# Antibody Fv variants against a Knr4/Smi1-like domain-containing protein

Target, Knr4/Smi1-like domain-containing protein: MVDNNTWSTEYSPVDIRAVRLVEKKWGIEFPSEYINFIQKYHGAEPVQRTLIVNGKKVMFSSFLTFIAFDDLDILDVYNEQKNSLPLNHFPFAIDEEGNLFCFNFSNLPYPNIIYVETIRSDSPLGTYIAEDFTEFFQQFI

Starting Fv, with heavy (HC) and light (LC) chains each numbered sequentially: VH: QVQLVQSGAEVKKPGASVKVSCKAFGYKFALYYLHWVRQAPGQGLEWVGWIKIGDGETNYAQKFQGRVTMTRDTSISTAYMELSRLRSDDTAVYYCARTKLFSNVLLIWGQGTMVTVSS VL: DIQMTQSPSSVSASVGDRVTIACRASESISNDLNWYQQRPGKAPQLLIYAASTLDSGVPSRFSGSGSGTDFTLTINSLQPEDFATYYCQQGYTSSLTFGGGTKLEIK

Predicted starting complex, target first:
Amino acid sequence: MVDNNTWSTEYSPVDIRAVRLVEKKWGIEFPSEYINFIQKYHGAEPVQRTLIVNGKKVMFSSFLTFIAFDDLDILDVYNEQKNSLPLNHFPFAIDEEGNLFCFNFSNLPYPNIIYVETIRSDSPLGTYIAEDFTEFFQQFI
Amino acid sequence: QVQLVQSGAEVKKPGASVKVSCKAFGYKFALYYLHWVRQAPGQGLEWVGWIKIGDGETNYAQKFQGRVTMTRDTSISTAYMELSRLRSDDTAVYYCARTKLFSNVLLIWGQGTMVTVSS
Amino acid sequence: DIQMTQSPSSVSASVGDRVTIACRASESISNDLNWYQQRPGKAPQLLIYAASTLDSGVPSRFSGSGSGTDFTLTINSLQPEDFATYYCQQGYTSSLTFGGGTKLEIK
Repeated sequence: MVDNNTWSTEYSPVDIRAVRLVEKKWGIEFPSEYINFIQKYHGAEPVQRTLIVNGKKVMFSSFLTFIAFDDLDILDVYNEQKNSLPLNHFPFAIDEEGNLFCFNFSNLPYPNIIYVETIRSDSPLGTYIAEDFTEFFQQFI
Repeated sequence: QVQLVQSGAEVKKPGASVKVSCKAFGYKFALYYLHWVRQAPGQGLEWVGWIKIGDGETNYAQKFQGRVTMTRDTSISTAYMELSRLRSDDTAVYYCARTKLFSNVLLIWGQGTMVTVSS
Repeated sequence: DIQMTQSPSSVSASVGDRVTIACRASESISNDLNWYQQRPGKAPQLLIYAASTLDSGVPSRFSGSGSGTDFTLTINSLQPEDFATYYCQQGYTSSLTFGGGTKLEIK
């Protein structure tokens, strides 16, 4: 996957066993492109962090982590927000407002990417972003 | 590791203003709300307001509307609370506190700043 | 605003005793009730959140219960270090409210 952004992380490389545990708990398989990315860029932040969602600027913060007791641990974020998420939507990243980027596993053959506003319920079903992780990854400006 | 460090004690006269700072360490400052809570000597905790660090949105307790201003400087991970037209009953310890990520639970507290207002 | 009423305002107890502190909200706050411990001269520290979940490192002798309007903090087998003031706080609305506090004095 061609990286059109500069990514940085202060986290140790992801433990693939932790990733597989999350997959098991959620009954999903993460896209391989996502797994390959986080193995190099665990909990990473981009230099170019702006996306356009529904005509508005959204400032990406970071990918979620697979580290127990981390503030951005993917299991903890999901458990705290699951009642605000549509069915089969699982978060993988967060913006600077605390809103979530999710894989939507109700979409076939691959999960698409949905943006969910967790603090305000103006968009309870979320907003479509991309067909897959590769397309999402290319939308930063 | 995660901590909030506040500015030192202040002594002010009635009618003056005070600006208390709260510097954040060890976490992504822009992701969280920061609350200010005060405690007059021998009294309970009183909520003053919050600031959403990411965009600067604020919400103040009605008692403080028109006298309090909360700001932040994300380049130095520092939040501020300014209280104007001070009265003797504003004498208190002022705390900044950071929430858990997604809730109004005050998890990380600063050490407090004593503000004394005396004539 | 949601009013939070704590009782009692103070309590004296001996080491080993079981102490119960009540907190009542003026309207339902679901389980968005938090408990803080404050030792003299120190900042408050989170003890319990979501009515019954102990914060990391909090001893198991502390427990919380309740939902809706009525909440309880219980300390089993009181220890000397539990001398402090305890506050409840609702997090249900965007404007937070604290209870008036309960001073726990060790005999």

All structures and binding effects here are computed predictions, not measurements.

## HC L31I

HC L31, in CDR-H1, rests against target L72 and E96. With isoleucine, the binder is predicted to underperform the starting design. The variant cannot be placed reliably, so contacts offer no explanation.

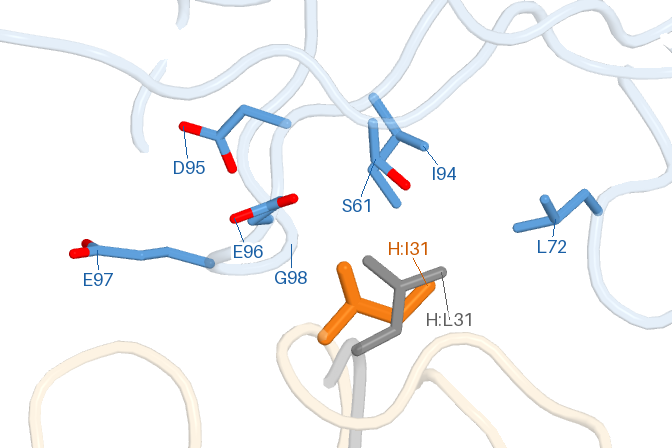
HC L31I (old side chain gray, new orange), with target residues including L72, I94 and E96 in blue. Only one of the repeated predictions is pictured each time, with dashes for its possible hydrogen bonds; the text counts only contacts that most of the models share.

## HC K28Q

HC K28, in CDR-H1, forms a salt bridge with target E45 and lies against S62 and L72. One would expect the glutamine variant to bind far more weakly than the starting design. Its pose is uncertain, but losing the positive charge opposite E45 is a plausible cause.

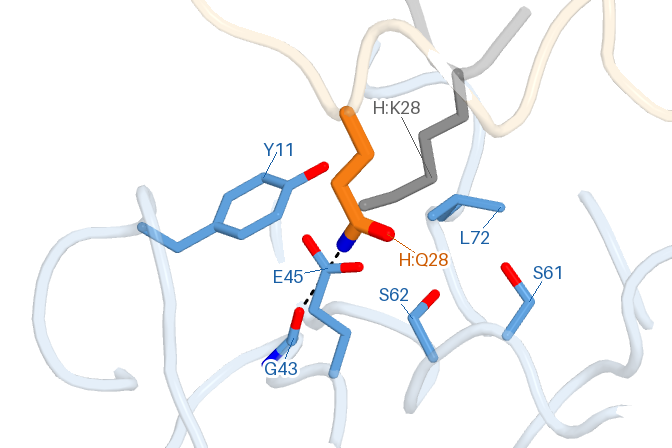
HC K28Q, with target E45, S62 and L72.

## HC G54Y

HC G54, in CDR-H2, only grazes target E96. Tyrosine versus the starting design: far stronger predicted binding. The ring lies against target M59, E96 and E97, although the HC Y32 hydrogen bond to target D71 and the HC K52 salt bridge to target E97 disappear. Covering surface that glycine cannot reach probably outweighs these losses. G54Y is carried forward.

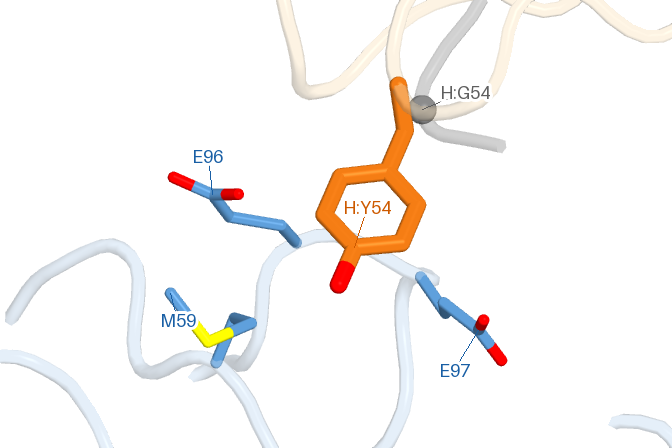
HC G54Y, with target M59, E96 and E97.

## HC A30T

HC A30, in CDR-H1, makes marginal contact with target E96. With threonine, binding is expected to stay level with the best design so far. T30 hydrogen-bonds to E96, while HC K28 trades target S62 and L72 for S61 and an E96 salt bridge, nearing the like-charged R49. HC Y54 also loses target E97. Gains and losses may cancel, and alanine stays.

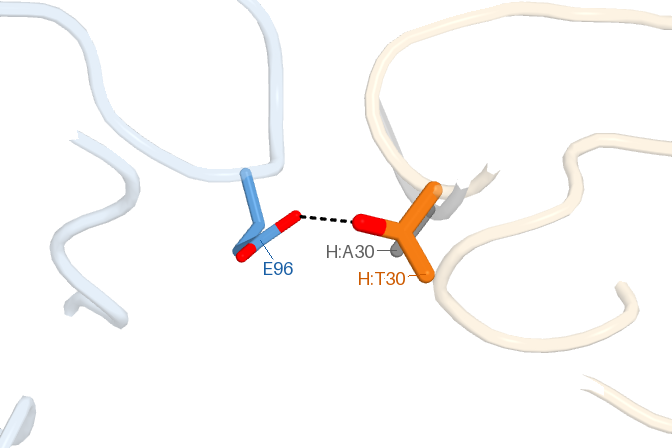
HC A30T, with target E96.

## HC K28P

HC K28 pairs with target E45 and touches S62 and L72. With proline, the binder is predicted to underperform the best design so far. P28 contacts E45 and L72 but cannot form a salt bridge. New hydrogen bonds from HC Y32 and the HC L101 backbone to target D71 apparently do not compensate.

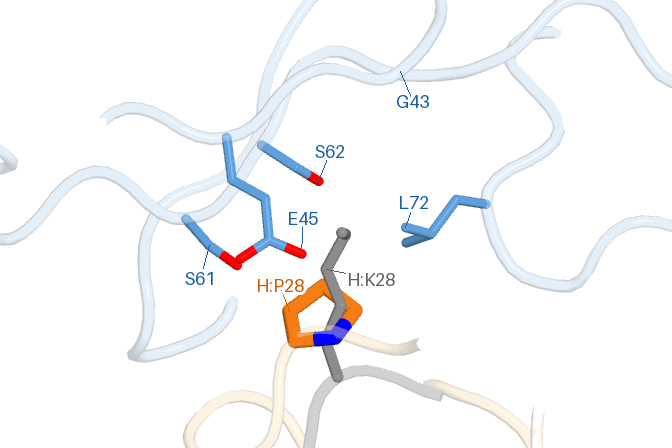
HC K28P, with target E45, S62 and L72.

## HC L31I alongside Y54

With HC Y54 in place, HC L31 sits against target I94 and E96. One would expect the isoleucine variant to bind more weakly than the best design so far. I31 keeps E96 but loses I94, suggesting that branching next to the backbone fits this hydrophobic contact poorly.

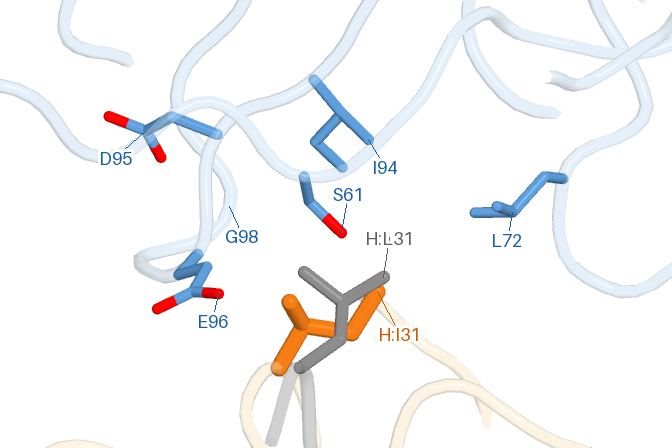
HC L31I, with target L72, I94 and E96.

## HC K28F

This mutation replaces the lysine that bridges to target E45 and rests on S62 and L72. Phenylalanine versus the best design so far: far weaker predicted binding. No dependable pose emerges. A rigid, uncharged ring is presumably a poor partner for the glutamate.

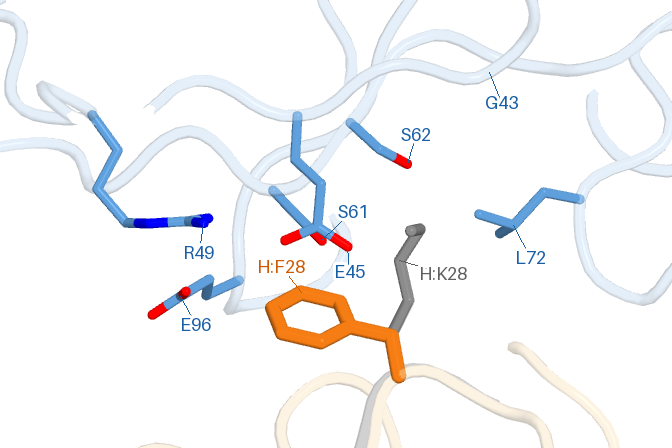
HC K28F laid onto the earlier design's pose, with target E45, S62 and L72.

## HC Y32N

HC Y32, in CDR-H1, leans on target D71. With asparagine, binding is expected to decrease relative to the best design so far. N32 scarcely reaches D71. Elsewhere, HC K100 gains a salt bridge to target D76, while HC K28 loses target S62 and HC L101 loses target I94. The short amide probably cannot replace the ring's packing.

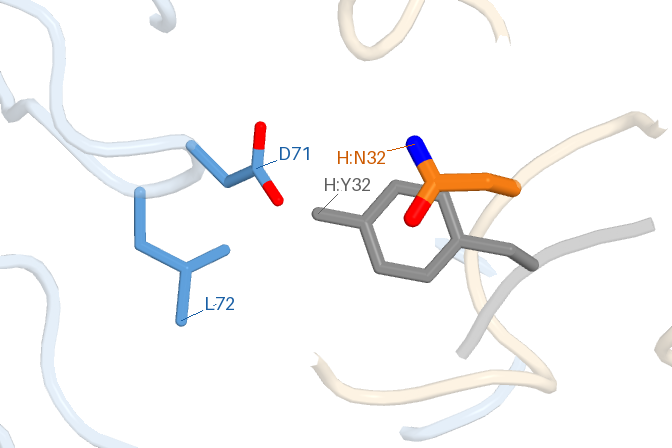
HC Y32N, with target D71 and L72.

## HC Y54R

HC Y54 covers target M59, E96 and E97. With arginine, the binder is predicted to underperform the best design so far. R54 touches both glutamates, forms a salt bridge with E96 and hydrogen-bonds to its backbone, but loses M59. Aromatic packing that includes the methionine seems to be worth more here than complementary charge.

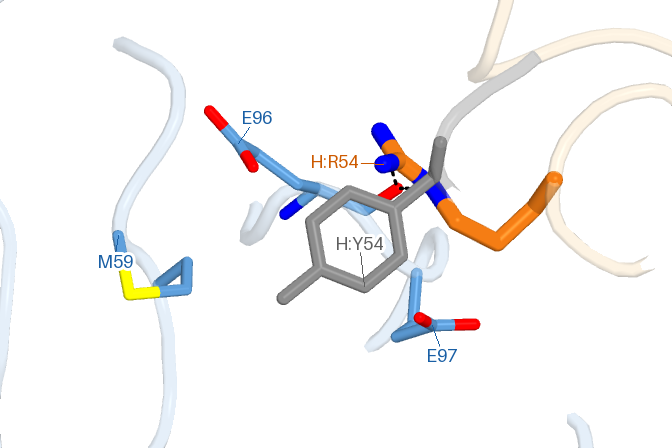
HC Y54R, with target M59, E96 and E97.

## HC L31M

HC L31 contacts target I94 and E96. One would expect the methionine variant to bind about as tightly as the best design so far. M31 keeps I94 and loses E96, while HC Y32 and K52 regain their polar contacts with target D71 and E97. Set beside isoleucine, this suggests that I94 is the more valuable contact. Leucine stays.

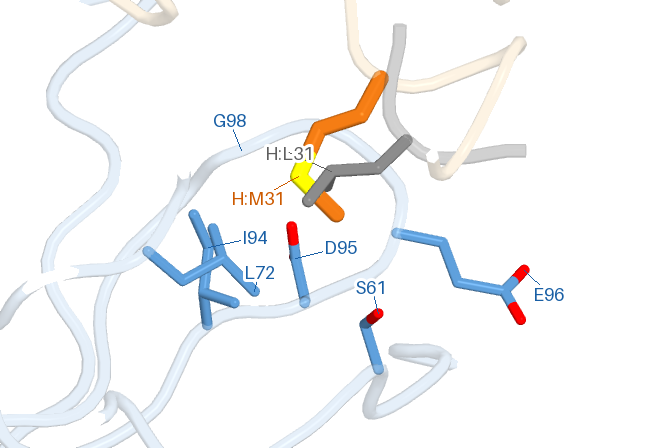
HC L31M, with target L72, I94 and E96.

## HC K52N

HC K52, in CDR-H2, only brushes target E97 at this stage. Asparagine versus the best design so far: roughly equivalent predicted binding. N52 has no persistent target contact. Some packing is lost elsewhere, while HC D55 and K100 gain salt bridges to target R120 and D76, respectively. The lysine appears to contribute little, but is retained.

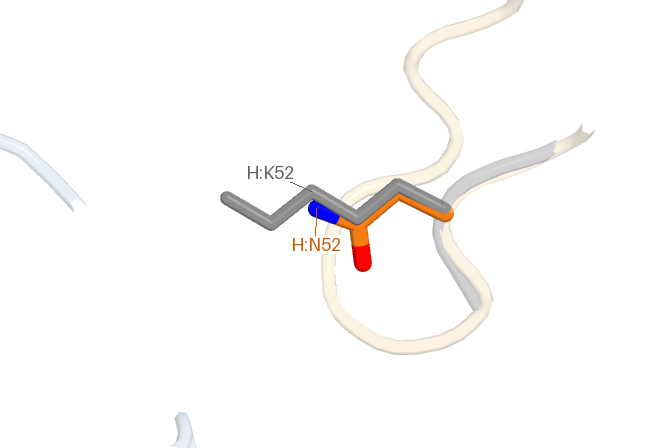
HC K52N, with the old binder laid onto the new pose and no target residue near enough to draw.

## HC S103T

HC S103, in CDR-H3, has no consistent contact with the target. With threonine, binding is expected to increase relative to the best design so far. T103 settles against target E80, and HC K100 pairs with target D76, although HC K28, L31 and L101 each shed some packing. The added methyl group may help the loop meet the helix carrying D76 and E80. S103T is carried forward.

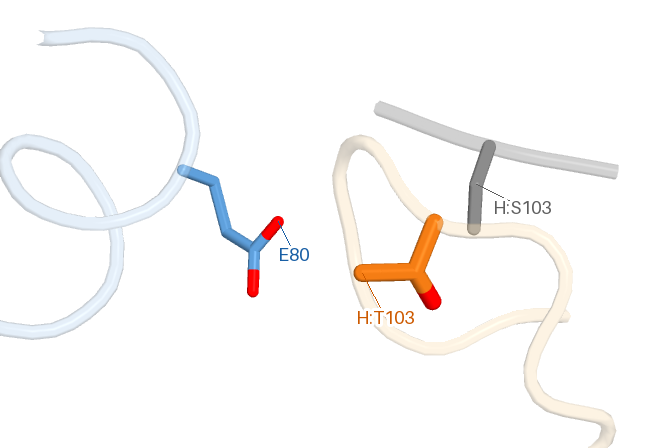
HC S103T, with target E80.

## HC Y32F

HC Y32 now both lies against target D71 and hydrogen-bonds to it. With phenylalanine, the binder is predicted to outperform the best design so far. F32 keeps the packing without the hydrogen bond. Together with the asparagine variant, this points to the ring as the useful part; the hydroxyl may not repay the cost of shedding water. Y32F is carried forward.

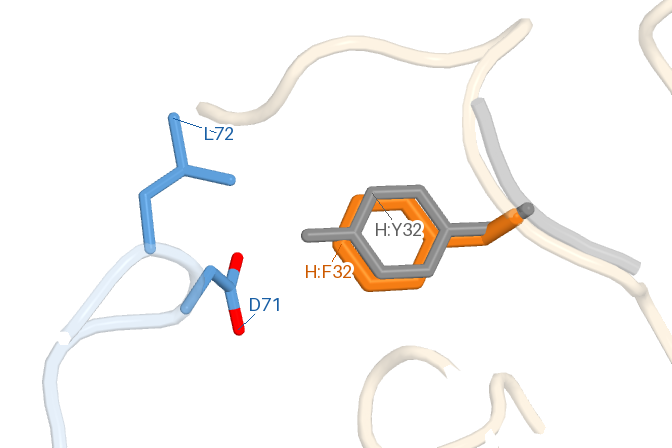
HC Y32F, with target D71 and L72.

## HC K28T

HC K28 still pairs with target E45 and contacts L72. One would expect the threonine variant to bind more weakly than the best design so far. T28 only skims target E45 and S61, probably because it lacks both lysine's reach and its charge.

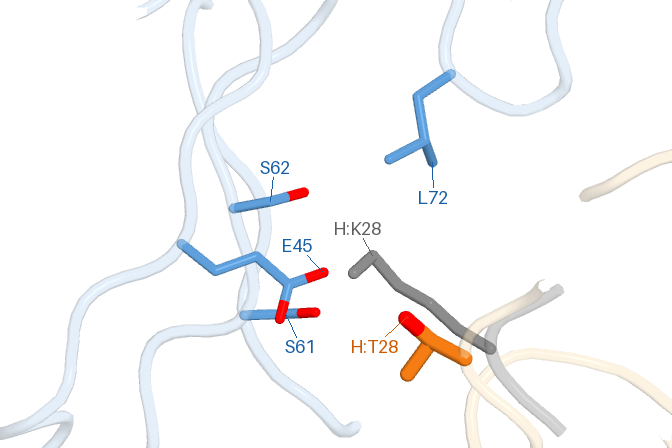
HC K28T, with target E45, S61 and L72.

## HC L101V

HC L101, in CDR-H3, lightly touches target D71, L72, V77, E80 and I94. Valine versus the best design so far: far weaker predicted binding. V101 and HC L31 both come to rest on target L72, which does not explain so large a drop. Leucine may fill space that the shorter, β-branched valine cannot.

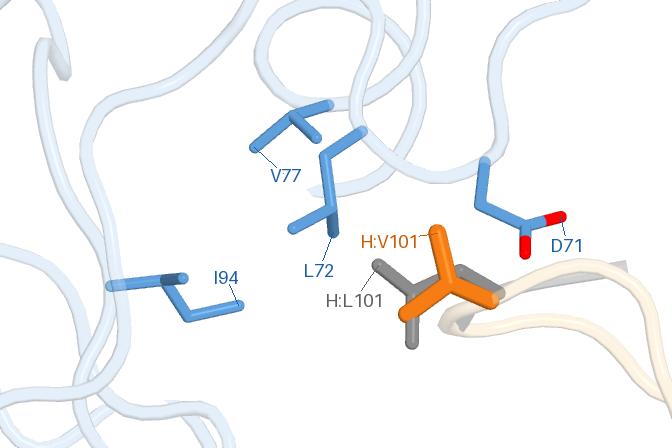
HC L101V, with target D71, L72, V77 and I94.

## HC Y32F, G54Y and S103T together

The best design overall carries these three mutations. It is predicted to bind far better than the start, and its interface is modelled with confidence.

Final sequence: VH: QVQLVQSGAEVKKPGASVKVSCKAFGYKFALFYLHWVRQAPGQGLEWVGWIKIYDGETNYAQKFQGRVTMTRDTSISTAYMELSRLRSDDTAVYYCARTKLFTNVLLIWGQGTMVTVSS VL: DIQMTQSPSSVSASVGDRVTIACRASESISNDLNWYQQRPGKAPQLLIYAASTLDSGVPSRFSGSGSGTDFTLTINSLQPEDFATYYCQQGYTSSLTFGGGTKLEIK

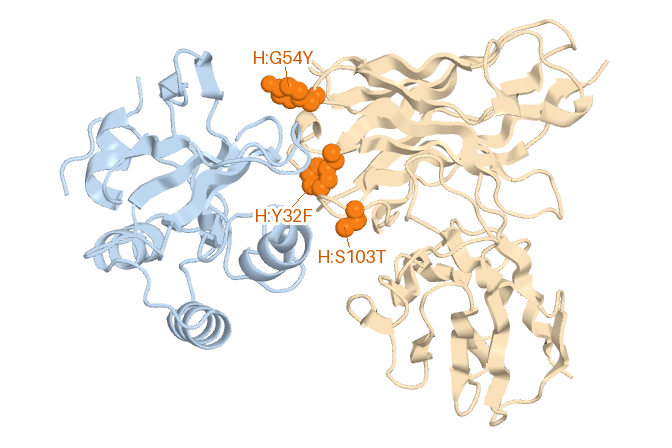
The final complex, with the target pale blue, the binder pale orange and side chains that differ from the start as orange spheres.

## What this target wants from a binder

The predictions favor positive charges at particular places on this acidic surface. HC K28, opposite target E45, outranks glutamine, proline, phenylalanine and threonine. HC R98 and K100 pair with target D71 and D76, though neither is varied, while HC K52, near target E97, appears replaceable.

They also favor aromatic rings: tyrosine at HC 54 over target E96 and E97, and phenylalanine at HC 32 against target D71. HC 31 suits leucine or methionine reaching target I94, HC 101 suits leucine, and HC 103 suits threonine beside target E80. Further modelled contacts, not probed by mutation, come from HC F102 on target V77, E80, Q81, I94 and G98, and LC S56 on target F69.

The predictions argue against removing the charge at HC 28, placing β-branched residues at HC 31 or 101, and giving up the rings at HC 32 or 54, even where a salt bridge forms in exchange.